# Reshaping a minibinder for a DUF4440 protein

The surface this binder covers combines strands, loops and one face of a helix. It offers an exposed tryptophan, a phenylalanine beside small residues, a pair of aspartates and an arginine, so both greasy and charged side chains have potential partners. It belongs to a DUF4440 domain-containing protein from unclassified Hyphomicrobiales.

Target sequence: MERSLLDCATAEIVERHEFFVRWYTDPSPDGAEFARSETAFDAEFVMVTPDGDAHGHAQVIEFLRGARGSADAGFRIAIEAVEPLWQGEDAILVGYVEAQQRDGLSTRRRSSALFVRSEAAPQGVAWRHLQETWLDMKT

Starting binder, 86 residues: SRELAEALLSGDIEKARRLLRKVVRRYRKNFTRIVVYFTLKELIHAIAVQEKGAGISNDPEFRARFKRLTEILAELLEEVEEEEAQ

Every structure and every effect on binding described here is a computational prediction, not a measurement.

The binder's third helix makes most of the starting contacts, running from the target's F63 past D51, D53 and R109 to W134. Each design is built on the baseline, the best sequence so far, and compared with it. Replacements always refer to the binder.

## H45Q

Replacing H45 with glutamine is predicted to stabilize the complex. In helix 3, the histidine lies against the target's P50, D51 and W134 and hydrogen-bonds to W134. Glutamine gives up P50 but keeps the rest. Binder A54 also settles against target W134 and D136, while binder A46 eases off W134. A flexible amide may preserve the hydrogen bond while letting its neighbors seat better. H45Q enters the baseline.

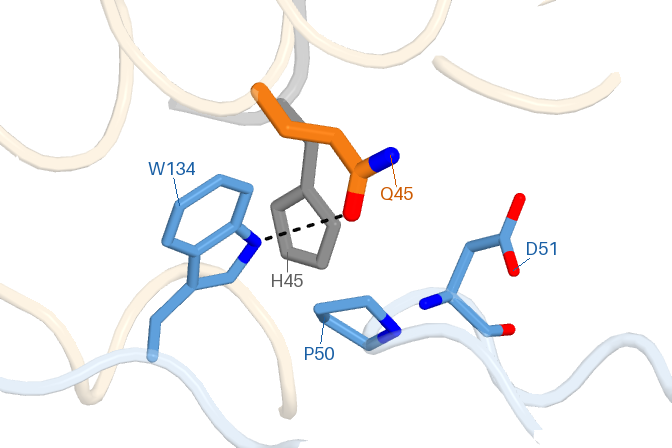
H45Q beside target P50, D51 and W134, with the old side chain gray, the new one orange and target residues blue. Only one of the repeated predictions is pictured each time, with dashes for its possible hydrogen bonds; some don't hold up in repeat predictions, and the text doesn't count them.

## A54L

With A54L, the computed result is a large loss. This helix 4 alanine nestles against target W134, L135 and D136, and its backbone hydrogen-bonds to D136. Leucine holds none of these contacts, the binder shifts, and its Q45 and F66 leave target D51. The backbone probably needs a small side chain to approach so closely. Alanine stays.

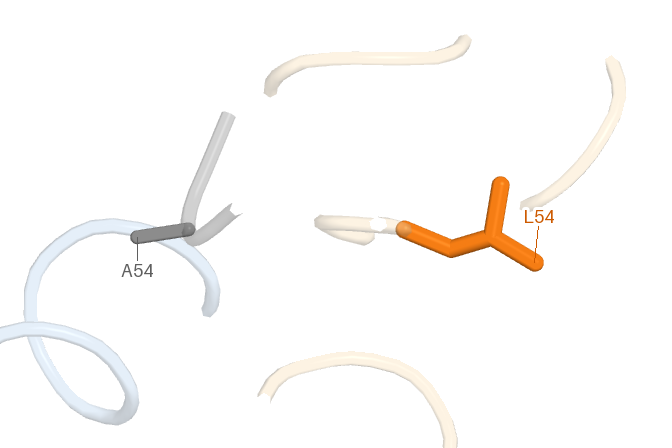
A54L, with the old binder superimposed on the new pose and no target residue near enough to show.

## S1M

S1M leaves predicted binding about the same. Serine and methionine both only graze target D103 from the binder's tip, so the added hydrophobic length finds little use. The baseline is unchanged.

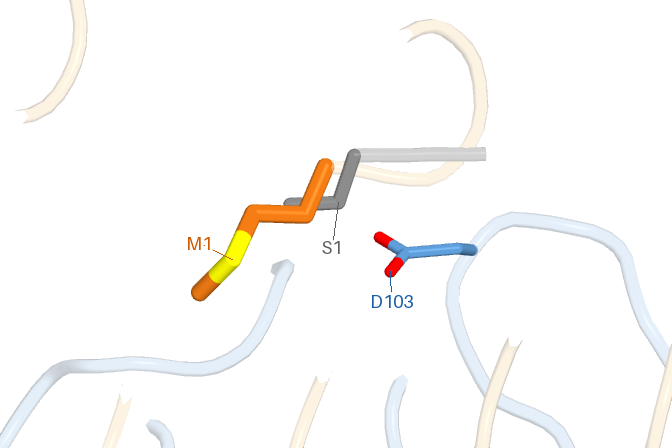
S1M near target D103.

## E42D

Shortening E42 to aspartate is computed to be neutral. Either acid reaches from helix 3 to form a salt bridge with target R109 and touch W134, and binder A46 regains its W134 contact. The pairing seems to tolerate a shorter reach. Glutamate remains for now.

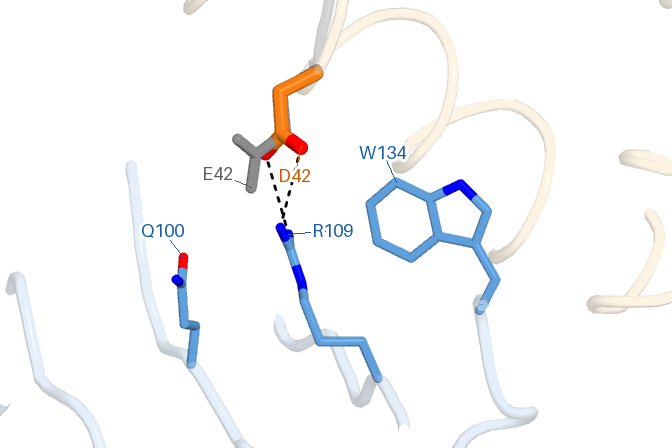
E42D with target Q100, R109 and W134.

## A46G

A46G is predicted to destabilize the complex severely. In the baseline this helix 3 alanine only brushes target L105, T107 and W134. Glycine loses even that, the pose moves, and binder A54 slips off W134 and D136. The methyl group may act as a spacer, and glycine also tends to weaken helices. The replacement is dropped.

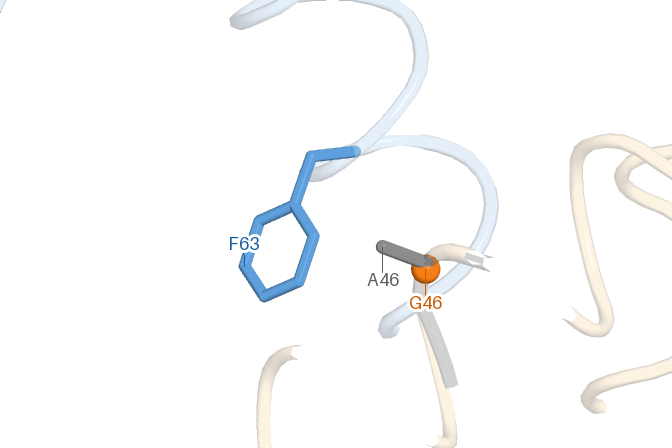
A46G and target F63, with the old binder overlaid on the new pose.

## V35A/E42A/Q45Y/A54L

The combination V35A/E42A/Q45Y/A54L is predicted to bind far worse. No reliable bound arrangement emerges, so its contacts cannot be read. The replacements trim the valine covering target F63, G66 and A67, remove the acid paired with R109, and add bulk at two positions beside W134. A54L was very unfavorable alone and could be enough, which leaves the others unjudged. None is kept.

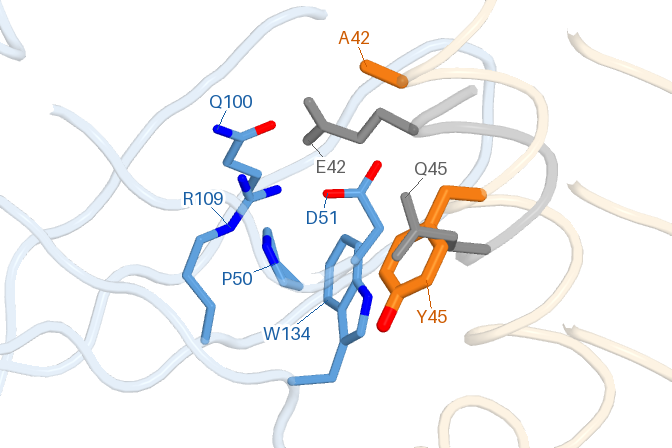
Q45Y and E42A placed on the earlier design's pose, with target P50, D51, Q100, R109 and W134.

## S10E

S10E brings a large predicted loss. The helix 1 serine has no lasting contact with the target, yet with glutamate the binder cannot be placed with confidence. The contacts do not explain this, and serine stays.

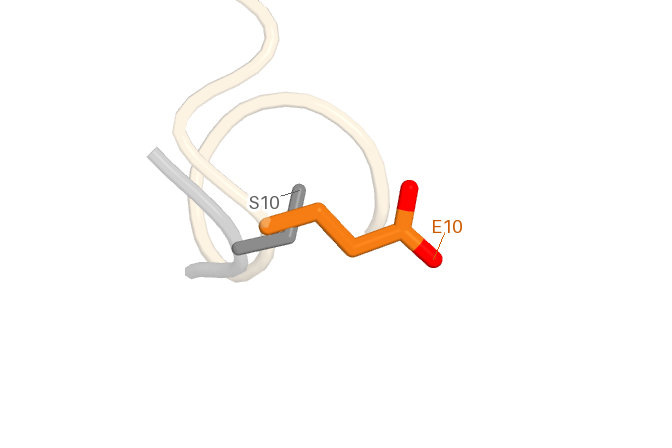
S10E placed on the earlier design's pose, with no target residue in range.

## I34K/Q45V/I47Y/V49Y

Together, I34K/Q45V/I47Y/V49Y are computed to be strongly unfavorable. All sit in helix 3. Where isoleucine rested on target E62 and F63, lysine only skims Q59 and F63. Valine at 45 still touches W134 but cannot make glutamine's hydrogen bond, and it loses D51. The tyrosines at 47 and 49 keep their predecessors' partners, target L105 and W134.

Binder F31 gains target G69 and S70, and L43 gains R102, but binder R2 and F66 lose their holds. Poorer packing at 34 and the missing hydrogen bond are plausible causes, though neither is isolated. The baseline stands.

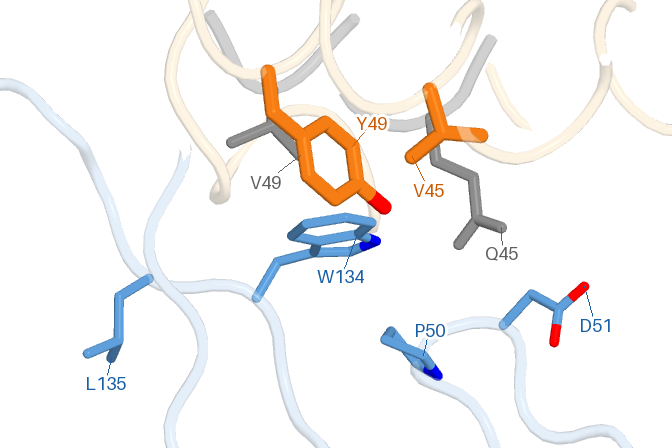
Q45V and V49Y with target P50, D51, W134 and L135.

## T32S

Predicted binding hardly changes with T32S. The loop threonine just reaches target G66, and serine makes no consistent contact. That glancing touch apparently matters little, and the replacement is not adopted.

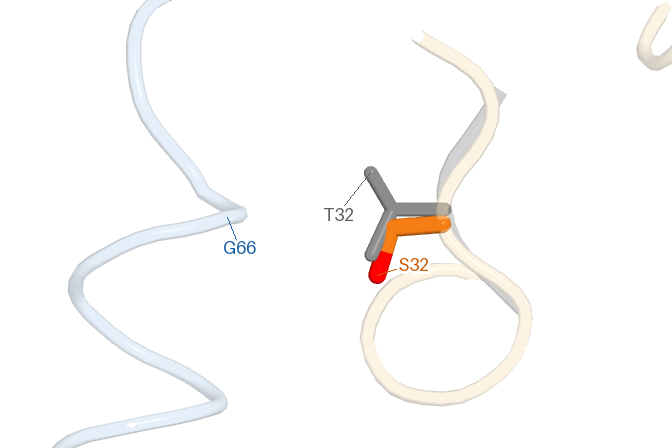
T32S near target G66.

## L43M

L43M gives neither a predicted gain nor a loss. The helix 3 leucine skims target D103 and L105, while methionine leans more firmly on D103. A nonpolar chain may have little to gain against an aspartate. Leucine is retained.

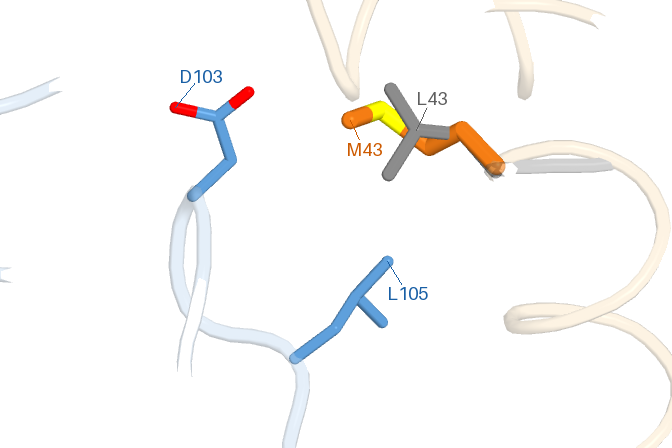
L43M with target D103 and L105.

## R65N

The R65N design is predicted to bind better. Neither residue at this helix 5 position keeps a contact with the target, so the effect looks indirect. Binder F31 now meets target G69 and S70, and I34 reaches Q59. Meanwhile binder R2 lets go of target G104 and L105, and Q45 leaves D51. The contacts do not reveal why asparagine prompts this exchange. R65N joins H45Q in the baseline.

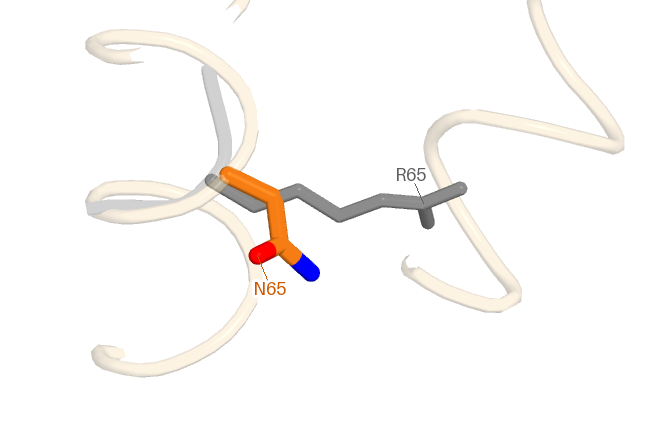
R65N, with no target residue close enough to draw.

## F31Y/F38M/S57A/N58Q

The net computed effect of F31Y/F38M/S57A/N58Q is about neutral. Tyrosine at loop position 31 keeps target S70 but loses G69. In helix 3, methionine covers target H55 and F63 as phenylalanine did, suggesting that an aromatic ring is optional there. In helix 4, position 57 still only grazes W134, and 58 stays clear of the target.

Binder Y37 gains a hydrogen bond to target D53, while binder Q50 loses one to the S106 backbone. Such changes may offset each other. The set is not carried forward.

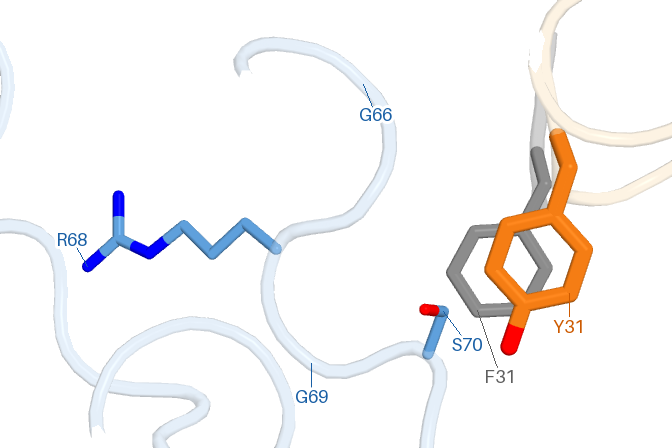
F31Y with target G66, R68, G69 and S70.

## R2P

R2P makes no appreciable difference to predicted binding. In this baseline the arginine only brushes target L105, and proline loses that touch. Proline is also usually easier to accommodate at the start of a helix, as here in helix 1. The baseline keeps arginine.

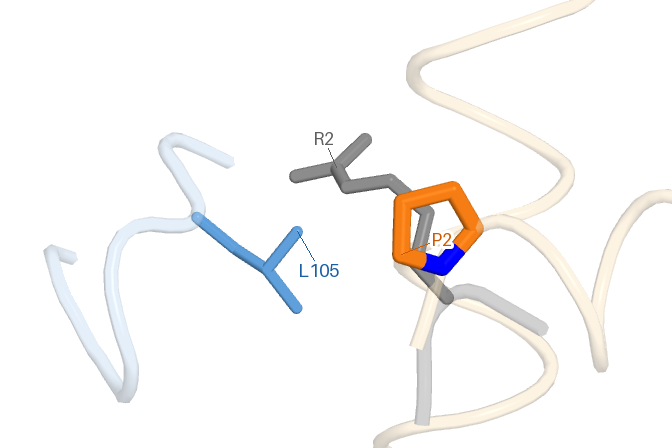
R2P near target L105.

## T39Q

T39Q is computed to bind about as well as the baseline. The helix 3 threonine scarcely reaches target F63 and R102, whereas the longer glutamine rests on F63 and hydrogen-bonds to S70 and R102. However, binder V35 loses target A67, L43 loses R102, and Q50 loses its bond to S106. New hydrogen bonds may bring no net benefit when other contacts give way. Threonine stays.

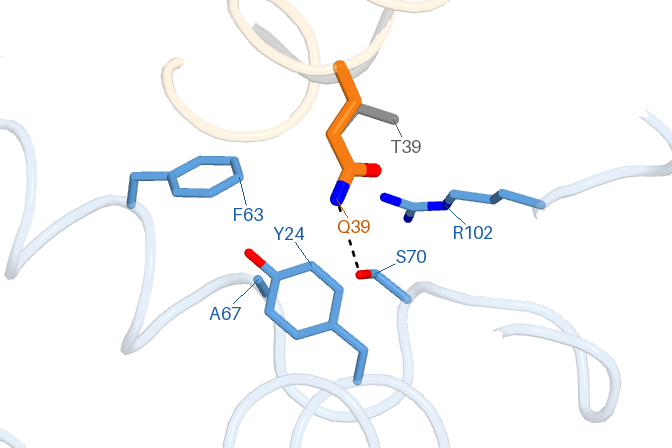
T39Q among target Y24, F63, A67, S70 and R102.

## S1M/N30K/F38M/E42D

S1M/N30K/F38M/E42D yields a predicted gain. Position 1 and position 30, in helix 2, stay off the target before and after. M38 preserves the contacts with target H55 and F63, and D42 preserves the R109 salt bridge. Binder I34 loses target Q59, but Y37 hydrogen-bonds to D53.

That bond also appeared in the earlier design containing F38M, so methionine may help its neighbor settle, although that design was neutral overall. S1M and E42D were each neutral alone on an earlier baseline, and no single replacement can take the credit. All four are carried forward.

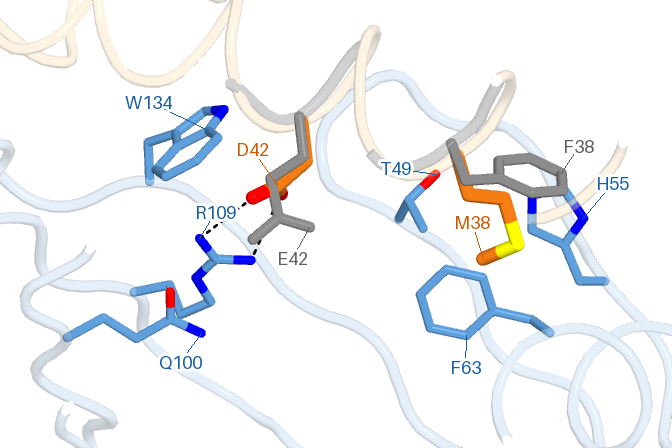
F38M and E42D with target T49, H55, F63, Q100, R109 and W134.

## A46L

Enlarging A46 to leucine is computed to be unfavorable. Alanine now sits against target W134, and leucine trades that contact for L105 and T107. Since glycine also brought a predicted loss, the position seems to suit a side chain just large enough to meet the tryptophan. Alanine is kept.

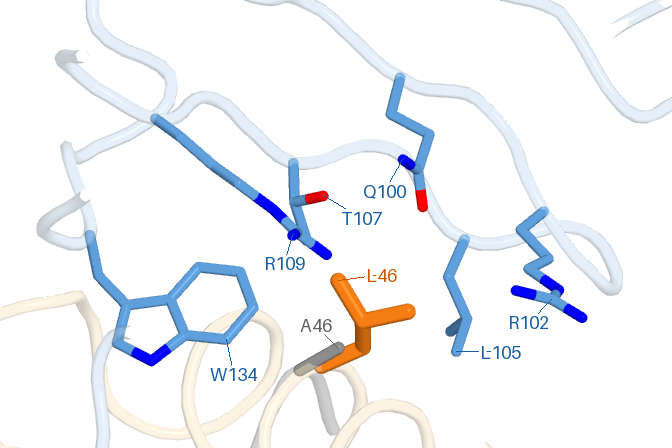
A46L among target Q100, R102, L105, T107, R109 and W134.

## F31Y/K41H/A46Q/F66R

F31Y/K41H/A46Q/F66R is predicted to destabilize the complex greatly. Y31 hydrogen-bonds to the target's G69 backbone and still touches S70. Q46 keeps W134 and adds hydrogen bonds to Q100 and T107, while R66, in helix 5, lies against D51 as phenylalanine did.

In helix 3, however, K41 formed salt bridges with target D51 and D53. Histidine, usually uncharged, touches and hydrogen-bonds only to D51. Lost charge pairing and crowding at 46 could each outweigh the new bonds, but this design cannot separate them. The baseline is unchanged.

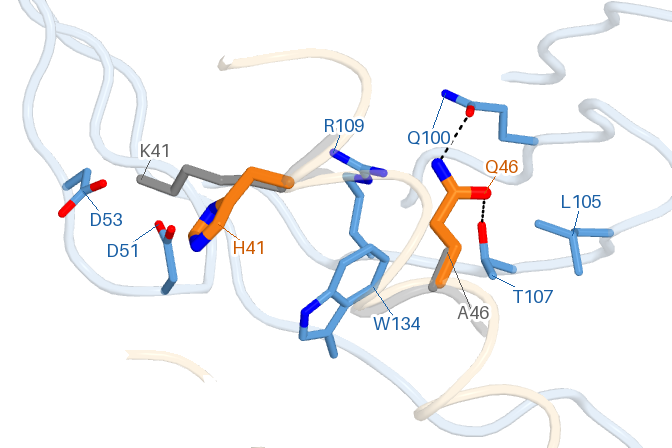
A46Q and K41H with target D51, D53, Q100, L105, T107, R109 and W134.

## The resulting binder

The best design carries S1M/N30K/F38M/E42D/H45Q/R65N. It is predicted to bind far better than the starting binder, and its interface is modelled with confidence.

Final sequence: MRELAEALLSGDIEKARRLLRKVVRRYRKKFTRIVVYMTLKDLIQAIAVQEKGAGISNDPEFRANFKRLTEILAELLEEVEEEEAQ

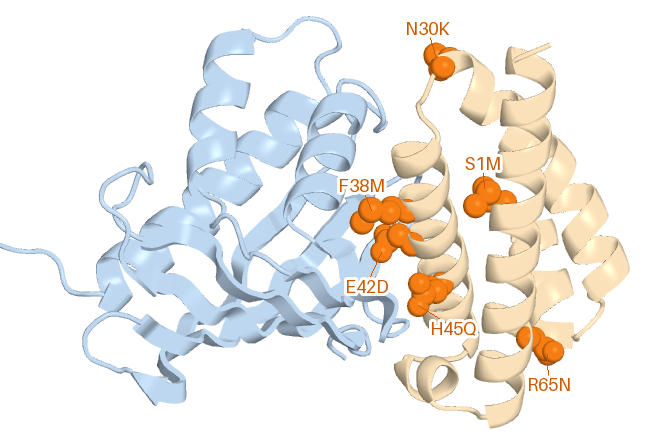
The whole final complex, with the target pale blue, the binder pale orange and side chains that differ from the start as orange spheres.

## What this target wants

The predictions favor a close fit around target W134. Binder Q45 supplies a flexible hydrogen-bonding partner, V49 adds nonpolar contact, and alanines at 46 and 54 appear to allow a close approach, including the backbone bond from 54 to target D136.

Around target F63, the favored designs keep hydrophobic side chains at binder 34, 35 and 38, with methionine or phenylalanine workable at 38. Binder F31, I47 and F66 extend the coverage to target G69 and S70, L105, and D51, respectively.

They also pair charges: binder K41 with target D51 and D53, and either acid at binder 42 with target R109. Binder Y37 and Q50 add hydrogen bonds to target D53 and the S106 backbone. Away from the interface, asparagine is favored over arginine at binder 65, for unclear reasons.

The predictions argue against leucine at 54, glycine or leucine at 46, and glutamate at 10. Giving up the lysine at 41 is suspect too, though it is never tested alone.